A lone arginine stands out among the mostly small and nonpolar side chains of this binding site, on a beta sheet of the Halobacterial output domain-containing protein from Halorientalis. The binder is a nanobody, and each candidate is compared with the best design so far. All structures and outcomes here are computed predictions, and none has been checked at the bench.

Target sequence: MTPPDDREVAYDAETGTYRTSYDPSTQNPSIRVLEAVGAVRDAEPTTLDPLDEYVDPDALDHVFGPTTEKSGVHGSLSFNYEGLLVVVHSDGEIELREQV

Starting nanobody: QVQLQESGGGLVQAGGSLRLSCAASGRTISDFSMGWYRQAPGKEREFVATILYDGLTYYADSVKGRFTISRDNAKNTVYLQMNSLKPEDTAVYYCAAHDIRRGALLHFDPESYDYWGQGTQVTVSS

Co-folded model of the target and the binder:
């Protein structure tokens, strides 16, 4: 059972942005990115292009996930994936925007 | 190839304002996410601000609320408006560009940026 609301991808019409979150203390952002892109594209994550062709998922998880020993990293990372601009924030926010 | 040239630096008193410009040539900045970095003597280059190719902006905590990054694709120029300047803002300021087709941009990591300007000096006197 997935938790309601904080696992879903919400659309913010004012900014044209899909938003979701992950808990950086317990969750790897690479998995959440795949789930969120799958939700936006109405596709199973296994049918998407391999993420590692667009970002190093181990590096992404190391910097922004629970495996880092240096908490308090402030930053964000962006890449293009499945026609979306994906932005991962160290505070647990993930943004997805359609590329025009 | 894109070439970046900063301008607008200078000497200003604490509490004052400056506007930096970064003019690009060779390619349109619409293909890039753009950033500003700064380097004080004896310190490592420090992230200041980024504006993504689609207009989203991000700031270092030390400048948030005082600095504003913006872009004008028609003039092929990125700006950094710096208000409420402090002596600790004294540094050489560099414009940088990340080609959106060349992989992920780690906003605070200067190695993620493909092209750099020569820098413009900002000196804030107390």
């Amino acid at each position: 059972m997935t938790p309601p609301d904080d696992r879903e991808v919400a659309y913010d019409a004012e900014t044209g942005t899909y938003r979701t979150s992950y808990d950086p203390s317990t969750q790897n952002p690479s998995i959440r990115v795949l789930e969120a892109v799958g939700a936006v594209r109405d596709a199973e994550p296994t049918t998407l292009d391999p993420l590692d062709e667009y970002v190093d998922p181990d590096a992404l998880d190391h910097v922004f996930g629970p495996t880092t020993e240096k908490s308090g990293v402030h930053g964000s990372l962006s890449f293009n994936y499945e026609g979306l601009l994906v932005v991962v924030h160290s505070d647990g926010e993930i943004e997805l925007r359609e590329q025009v | 190839q894109v070439q970046l040239q900063e301008s607008g630096g200078g000497l200003v008193q604490a509490g004052g304002s400056l506007r930096l410009s970064c003019a690009a040539s060779g390619r349109t900045i619409s293909d890039f996410s753009m950033g500003w970095y700064r380097q004080a003597p004896g310190k490592e280059r420090e992230f200041v601000a980024t504006i993504l190719y689609d207009g989203l902006t991000y700031y270092a905590d030390s400048v948030k609320g005082r600095f504003t990054i913006s872009r004008d694709n028609a003039k092929n120029t990125v700006y950094l408006q710096m208000n409420s300047l402090k002596p600790e803002d004294t540094a050489v300021y560099y414009c940088a560009a990340h080609d959106i087709r060349r992989g992920a941009l780690l906003h605070f990591d200067p190695e993620s940026y493909d092209y750099w300007g020569q820098g413009t000096q900002v000196t804030v006197s107390s």

Numbering runs sequentially along each chain, not by an antibody scheme, and all mutations are in the binder. The arginine is target Arg97. At the start, the binder's CDR2 loop lies against it and neighboring sheet residues, while CDR3 pairs with the backbone of target Ser76 and Ser78 and reaches toward target Val55, Phe64 and Leu77.

## Candidate 1: Ile100Ser

With Ile100Ser, predicted affinity rises. This CDR3 position hydrogen-bonds to target Asn80 through its backbone, which works with either side chain. Binder Asp54 also gains contact with target Leu85, so the benefit may be indirect, since the local contacts do not explain it. Ser100 is carried forward.

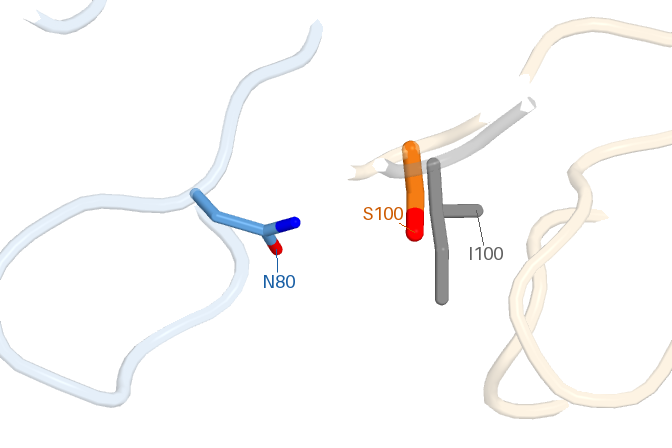
Ile100Ser beside target Asn80, with the old side chain in gray, the new one in orange and the target in blue. Only one of the repeated predictions is pictured each time, with dashes for its possible hydrogen bonds; only those that persist from model to model count as bonds in the text.

## Candidate 2: Leu105Val

Leu105Val is strongly disfavored by the calculation. Leu105 in CDR3 pairs backbone to backbone with target Ser78, but with valine the binder cannot be placed reliably. Valine has the same backbone groups, so the cause may be how its shorter, beta-branched side chain supports the loop.

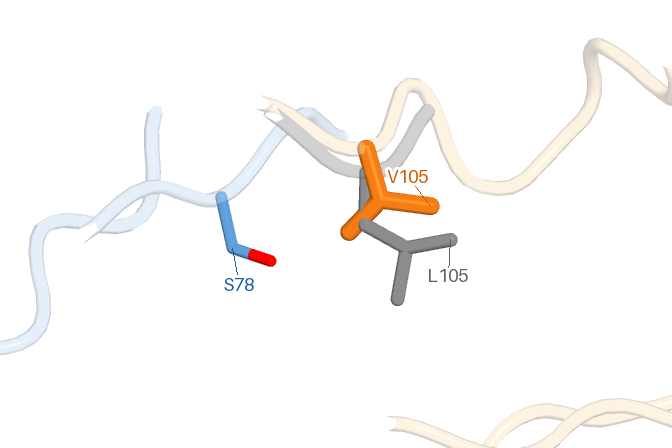
Leu105Val next to target Ser78.

## Candidate 3: Leu105Val/His107Asp

For Leu105Val/His107Asp, predicted affinity falls steeply. Binder His107 normally extends the strand pairing to target Ser76, and also rests against and hydrogen-bonds to target Ser76 and Ser78. The double mutant has no dependable binding mode. Valine alone already has that effect, so the aspartate's share is unknown.

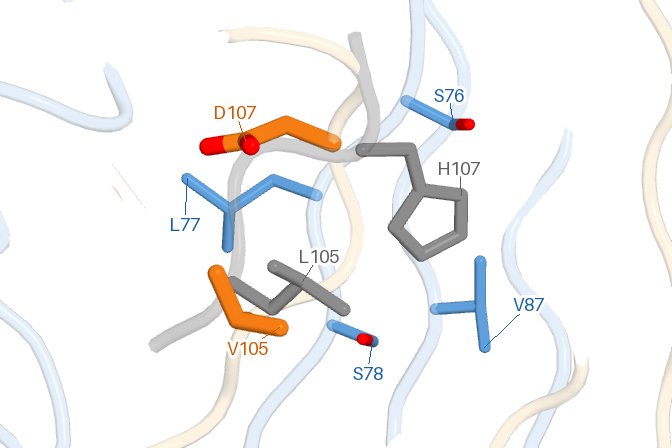
Leu105Val/His107Asp laid onto the earlier design's pose, with target Ser76, Leu77, Ser78 and Val87.

## Candidate 4: Ala104Lys

Ala104Lys is computed to be highly unfavorable. The alanine's methyl group, in CDR3, sits against target Val55 and Leu77, and with lysine no convincing complex emerges. A long, charged side chain probably suits this greasy spot poorly, as it needs both room and access to water.

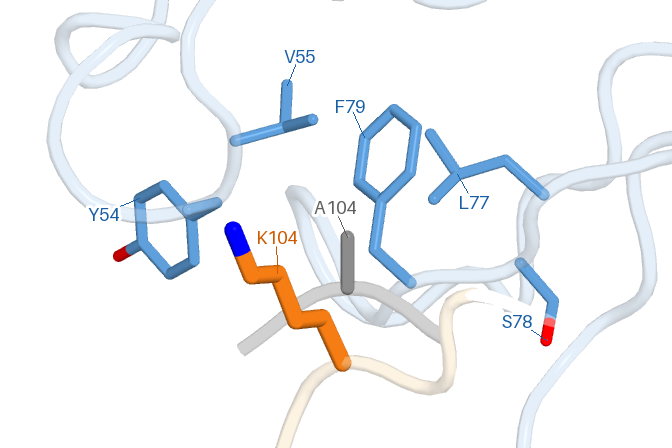
Ala104Lys among target Tyr54, Val55, Leu77 and Phe79.

## Candidate 5: Phe108Asn

Phe108Asn is favored by the calculation. The CDR3 phenylalanine leans on the target loop at His74 and Gly75, whereas asparagine hydrogen-bonds to the backbone of target Ser76. A small amide seems to use this strand edge better than a bulky ring does. Asn108 joins Ser100 in the best design so far.

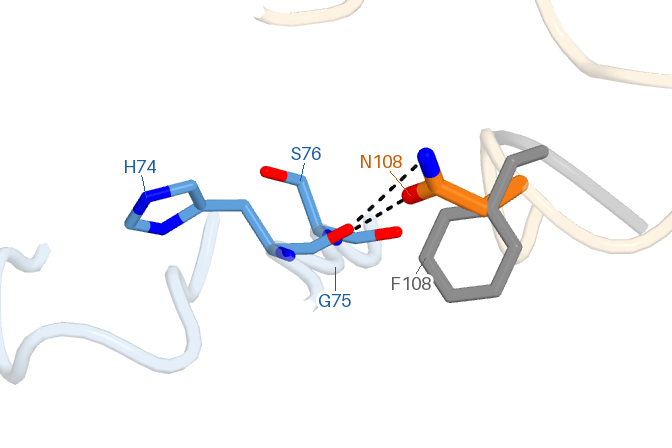
Phe108Asn with target His74, Gly75 and Ser76.

## Candidate 6: Tyr53Leu/Leu106Ile

With Tyr53Leu/Leu106Ile, predicted affinity falls sharply. Tyr53 in CDR2 covers target Asn80 and Leu85 and hydrogen-bonds to target Asn80 and Gln99, while leucine only grazes the latter pair. In CDR3, Ile106 keeps leucine's contact with target Leu77 but loses target Phe64. Binder Asn108 also loses its hydrogen bond, although binder Ala104 gains target Phe79. Either mutation could be responsible.

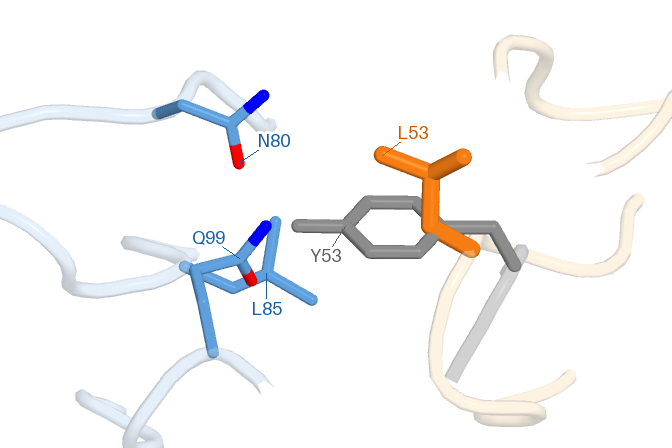
Tyr53Leu near target Asn80, Leu85 and Gln99.

## Candidate 7: Leu106Tyr

Leu106Tyr leaves predicted affinity essentially unchanged. Like leucine, the tyrosine nestles against target Phe64 and Leu77, which suggests that a ring can supply the nonpolar surface needed here. Binder His107 adds contacts with target Ser76 and Leu77, to no net benefit. Leu106 stays.

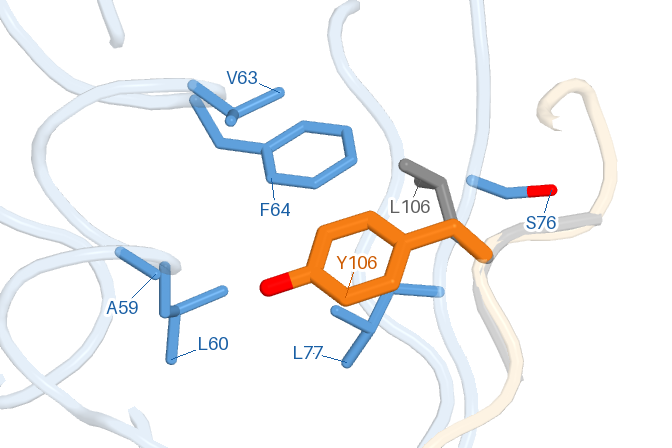
Leu106Tyr with target Ala59, Leu60, Val63, Phe64 and Leu77.

## Candidate 8: Tyr53Asn

Tyr53Asn is disfavored by the calculation. Asparagine gives up the tyrosine's hydrogen bonds and its packing against target Asn80 and Leu85, leaving only a faint touch on target Gln99. Polarity alone is apparently not enough without the ring's reach and broad face.

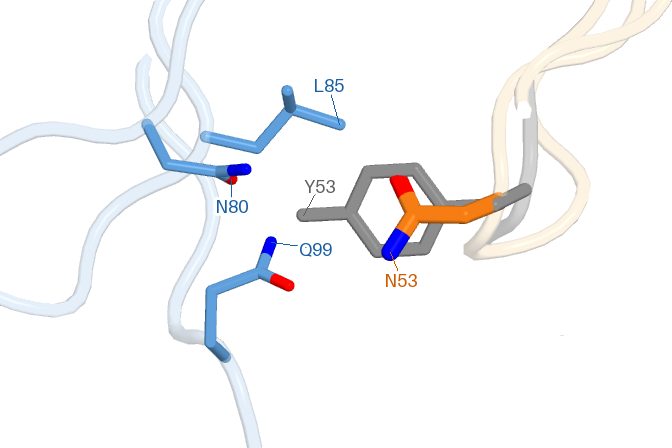
Tyr53Asn beside target Asn80, Leu85 and Gln99.

## Candidate 9: Leu56Lys/Tyr58His

The pair Leu56Lys/Tyr58His is computed to be very unfavorable. In CDR2, Leu56 lies against target Arg97, while Tyr58 covers target Val87 and His89 and hydrogen-bonds to target Glu95. The mutant's placement is too uncertain to read contacts from. Repulsion between lysine and the arginine is plausible, but cannot be separated from the histidine's effect.

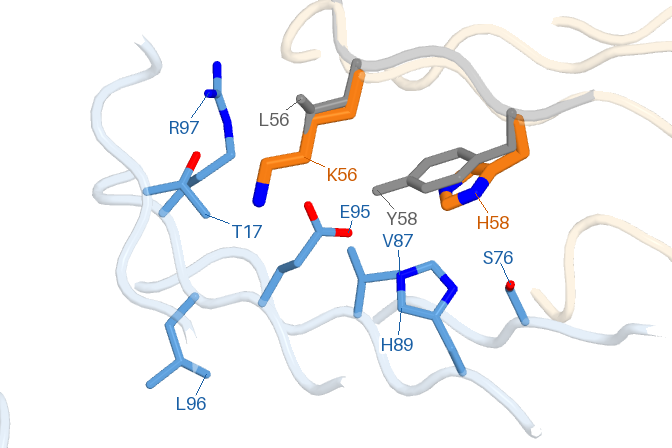
Leu56Lys/Tyr58His superimposed on the earlier design's pose, with target Val87, His89, Glu95 and Arg97.

## Candidate 10: Leu105Phe

With Leu105Phe, predicted affinity falls. The main-chain hydrogen bond to target Ser78 survives, so the contacts offer no explanation. Taken with the valine result, this hints that side-chain shape matters even where the backbone makes the contact.

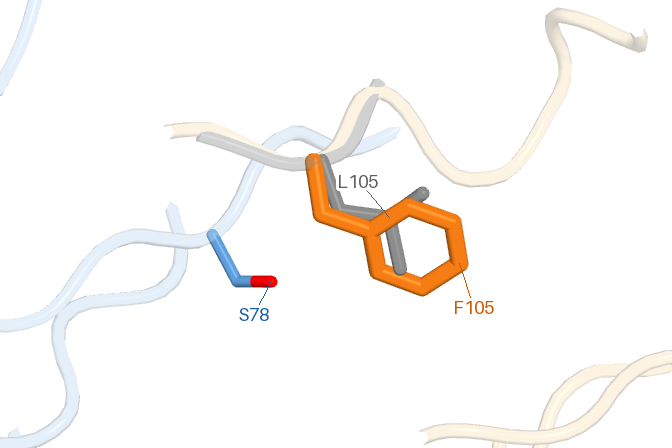
Leu105Phe alongside target Ser78.

## Candidate 11: Leu56Ser/Ser100Asp

Leu56Ser/Ser100Asp is strongly favored by the calculation. Binder Ser56 hydrogen-bonds to target Arg97, where leucine merely rested against it. Binder Tyr58 also gains a hydrogen bond to that arginine, along with packing against target Glu95. Meanwhile, binder position 100 loses its backbone bond and only brushes target Asn80, and binder Tyr53 loses its bond to target Gln99.

Surrounding the arginine with oxygen acceptors is the likeliest explanation, although neither mutation is tested alone. Both are carried forward with Asn108.

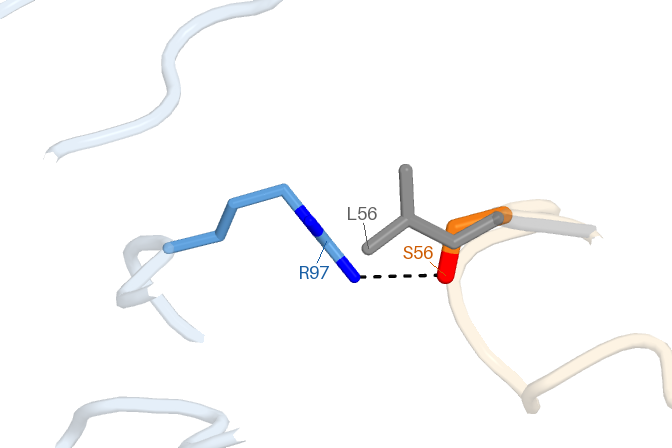
Leu56Ser next to target Arg97.

## Candidate 12: Tyr58Asn/His107Asp

For Tyr58Asn/His107Asp, predicted affinity falls by a wide margin. Binder Asn58 loses the tyrosine's hold on target Val87, His89, Glu95 and Arg97, and just skims target Gly75 and Ser76. Binder Asp107 keeps the backbone pairing and adds hydrogen bonds at target Ser76, but lets go of target Ser78. Elsewhere, binder Leu52 leaves target Leu85, and binder Asn108 switches to the backbone of target His74. The new polar contacts apparently cannot pay for this broader rearrangement.

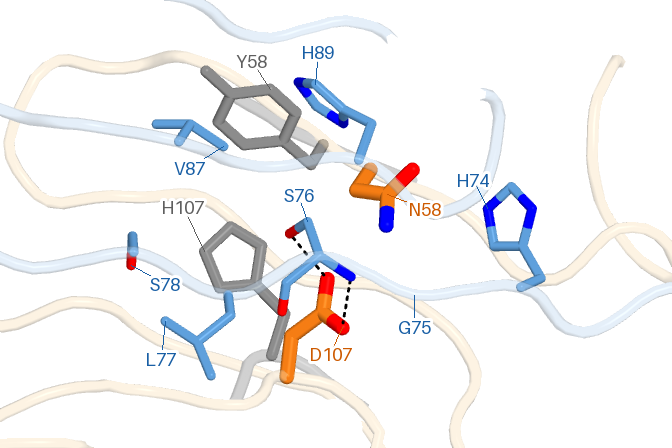
Tyr58Asn/His107Asp with target His74 through Ser78, Val87 and His89.

## Candidate 13: Asp54Asn

Asp54Asn is computed to be unfavorable. This CDR2 residue still touches target Leu85, but its salt bridge to target Arg97 disappears, as does the bond from binder Tyr58 to that arginine. Because the two side chains are nearly the same shape, the result points to the negative charge as the useful feature.

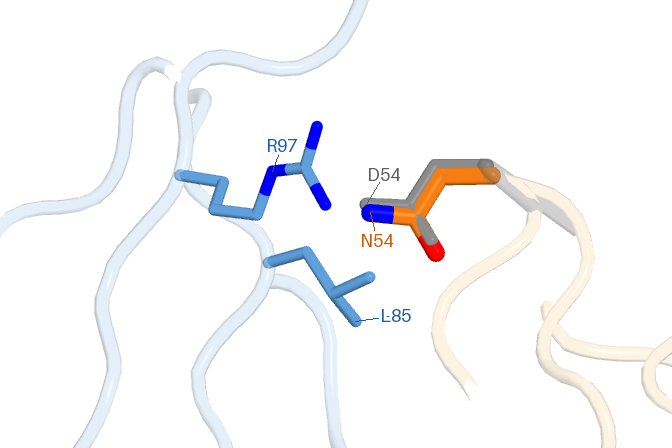
Asp54Asn with target Leu85 and Arg97.

## Candidate 14: Leu105Trp

Leu105Trp is heavily disfavored by the calculation. Tryptophan keeps the backbone bond to target Ser78 and now presses against that residue, while binder His107 stops doing so. Binder Ala104 gains contact with target Phe79. The large indole may crowd its neighbors, consistent with leucine fitting this loop better than valine or either aromatic residue.

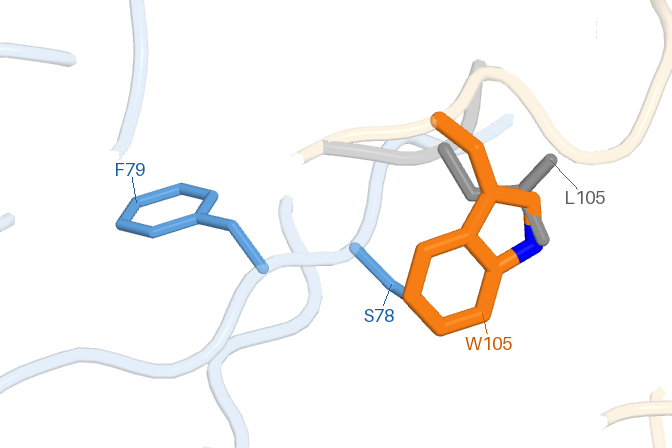
Leu105Trp near target Ser78 and Phe79.

## Candidate 15: Tyr58Asp

Tyr58Asp is computed to be about neutral. Aspartate trades the tyrosine's contacts with target Val87, His89, Glu95 and Arg97 for a hydrogen bond to target Ser76. That bond may compensate, or the ring may contribute less than its contacts suggest. Tyr58 is retained.

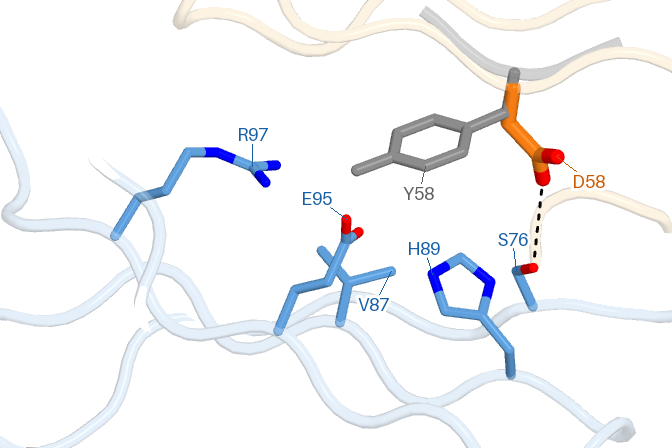
Tyr58Asp among target Ser76, Val87, His89, Glu95 and Arg97.

## Candidate 16: Gly103Phe

With Gly103Phe, predicted affinity falls a long way. Neither residue makes a lasting contact with the target, so the interface does not account for this. Glycine permits backbone angles that other residues resist, and CDR3 may need that freedom to position the residues that follow.

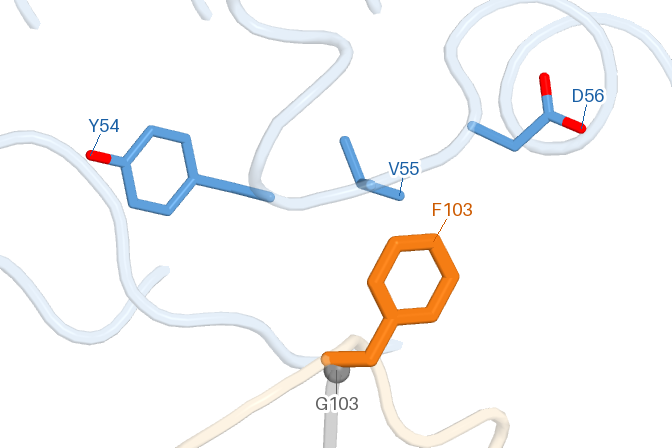
Gly103Phe shown with target Tyr54, Val55 and Asp56.

## Candidate 17: Tyr53Leu/His107Asn

The combination Tyr53Leu/His107Asn is computed to be strongly unfavorable. It replaces the ring lying on target Asn80 and Leu85 and the one lying on target Ser76 and Ser78, and no trustworthy arrangement of the complex remains. Disturbing both loops at once may be too much, but the blame cannot be divided.

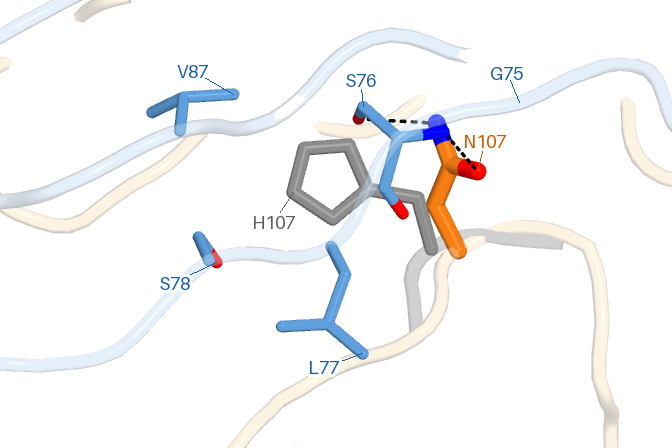
His107Asn near target Gly75 through Ser78 and Val87.

## Candidate 18: Tyr53Arg/Ala104Met

Tyr53Arg/Ala104Met is sharply disfavored by the calculation. Binder Arg53 loses target Asn80 and Leu85 and scarcely reaches target Gln99. Binder Met104 keeps alanine's contacts and extends to target Ala59 and Leu60, while, among other shifts, binder Leu106 moves from target Phe64 to Val63. The methionine may displace the loop, or its extra packing may simply fail to offset the missing tyrosine.

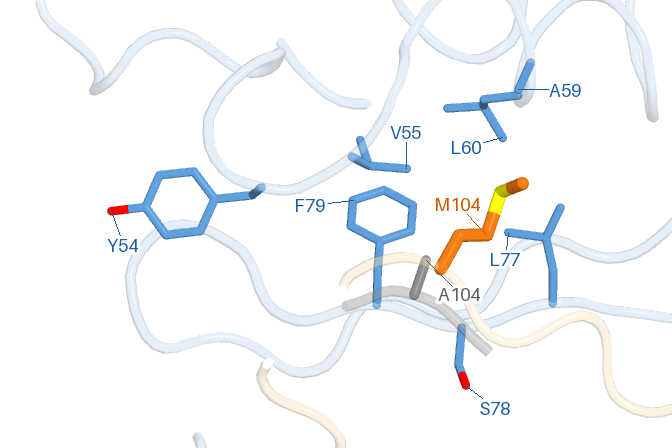
Ala104Met among target Val55, Ala59, Leu60 and Leu77.

## Candidate 19: Asp54Gly/Leu106Asp

With Asp54Gly/Leu106Asp, predicted affinity falls drastically, and the binder has no well-defined placement. Glycine removes the charge that pairs with target Arg97, and aspartate puts a charge where leucine meets target Phe64 and Leu77. Both are plausible liabilities, though their separate costs are unknown.

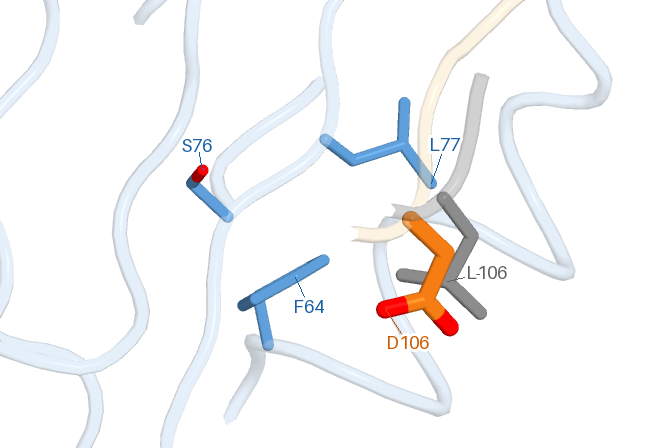
Leu106Asp beside target Phe64, Ser76 and Leu77.

## The best design and what the target wants

Candidate 11 is the best design overall. It differs from the start by Leu56Ser/Ile100Asp/Phe108Asn, with much higher predicted affinity and a confidently modelled interface.

Final nanobody: QVQLQESGGGLVQAGGSLRLSCAASGRTISDFSMGWYRQAPGKEREFVATILYDGSTYYADSVKGRFTISRDNAKNTVYLQMNSLKPEDTAVYYCAAHDDRRGALLHNDPESYDYWGQGTQVTVSS

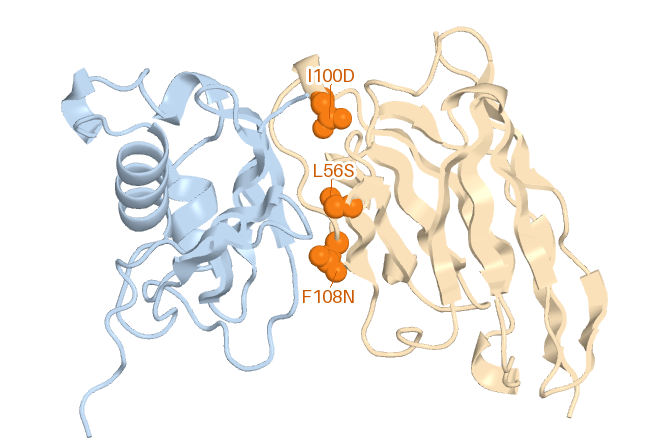
The whole final complex, with the target in pale blue, the binder in pale orange and the side chains that differ from the start as orange spheres.

In CDR2, the predictions favor oxygen-bearing partners for target Arg97: a negative charge at binder position 54 and a small hydroxyl at 56, the latter supported only together with Asp100. They also favor tyrosine at 53, spanning target Asn80 and Leu85. Position 58 looks more flexible, since aspartate does about as well as tyrosine.

In CDR3, they favor a backbone paired with target Ser76 and Ser78, with leucine at binder position 105 and a small hydrogen-bonding amide at 108. Histidine is the safest choice at 107, though it is only ever replaced alongside another mutation. The target's nonpolar patch of Val55, Phe64 and Leu77 is best served by a small alanine at binder position 104 and by leucine or tyrosine at 106.

The predictions argue against putting charge into that patch, neutralizing binder Asp54, swapping binder Leu105 for valine or an aromatic residue, or adding bulk at binder Gly103.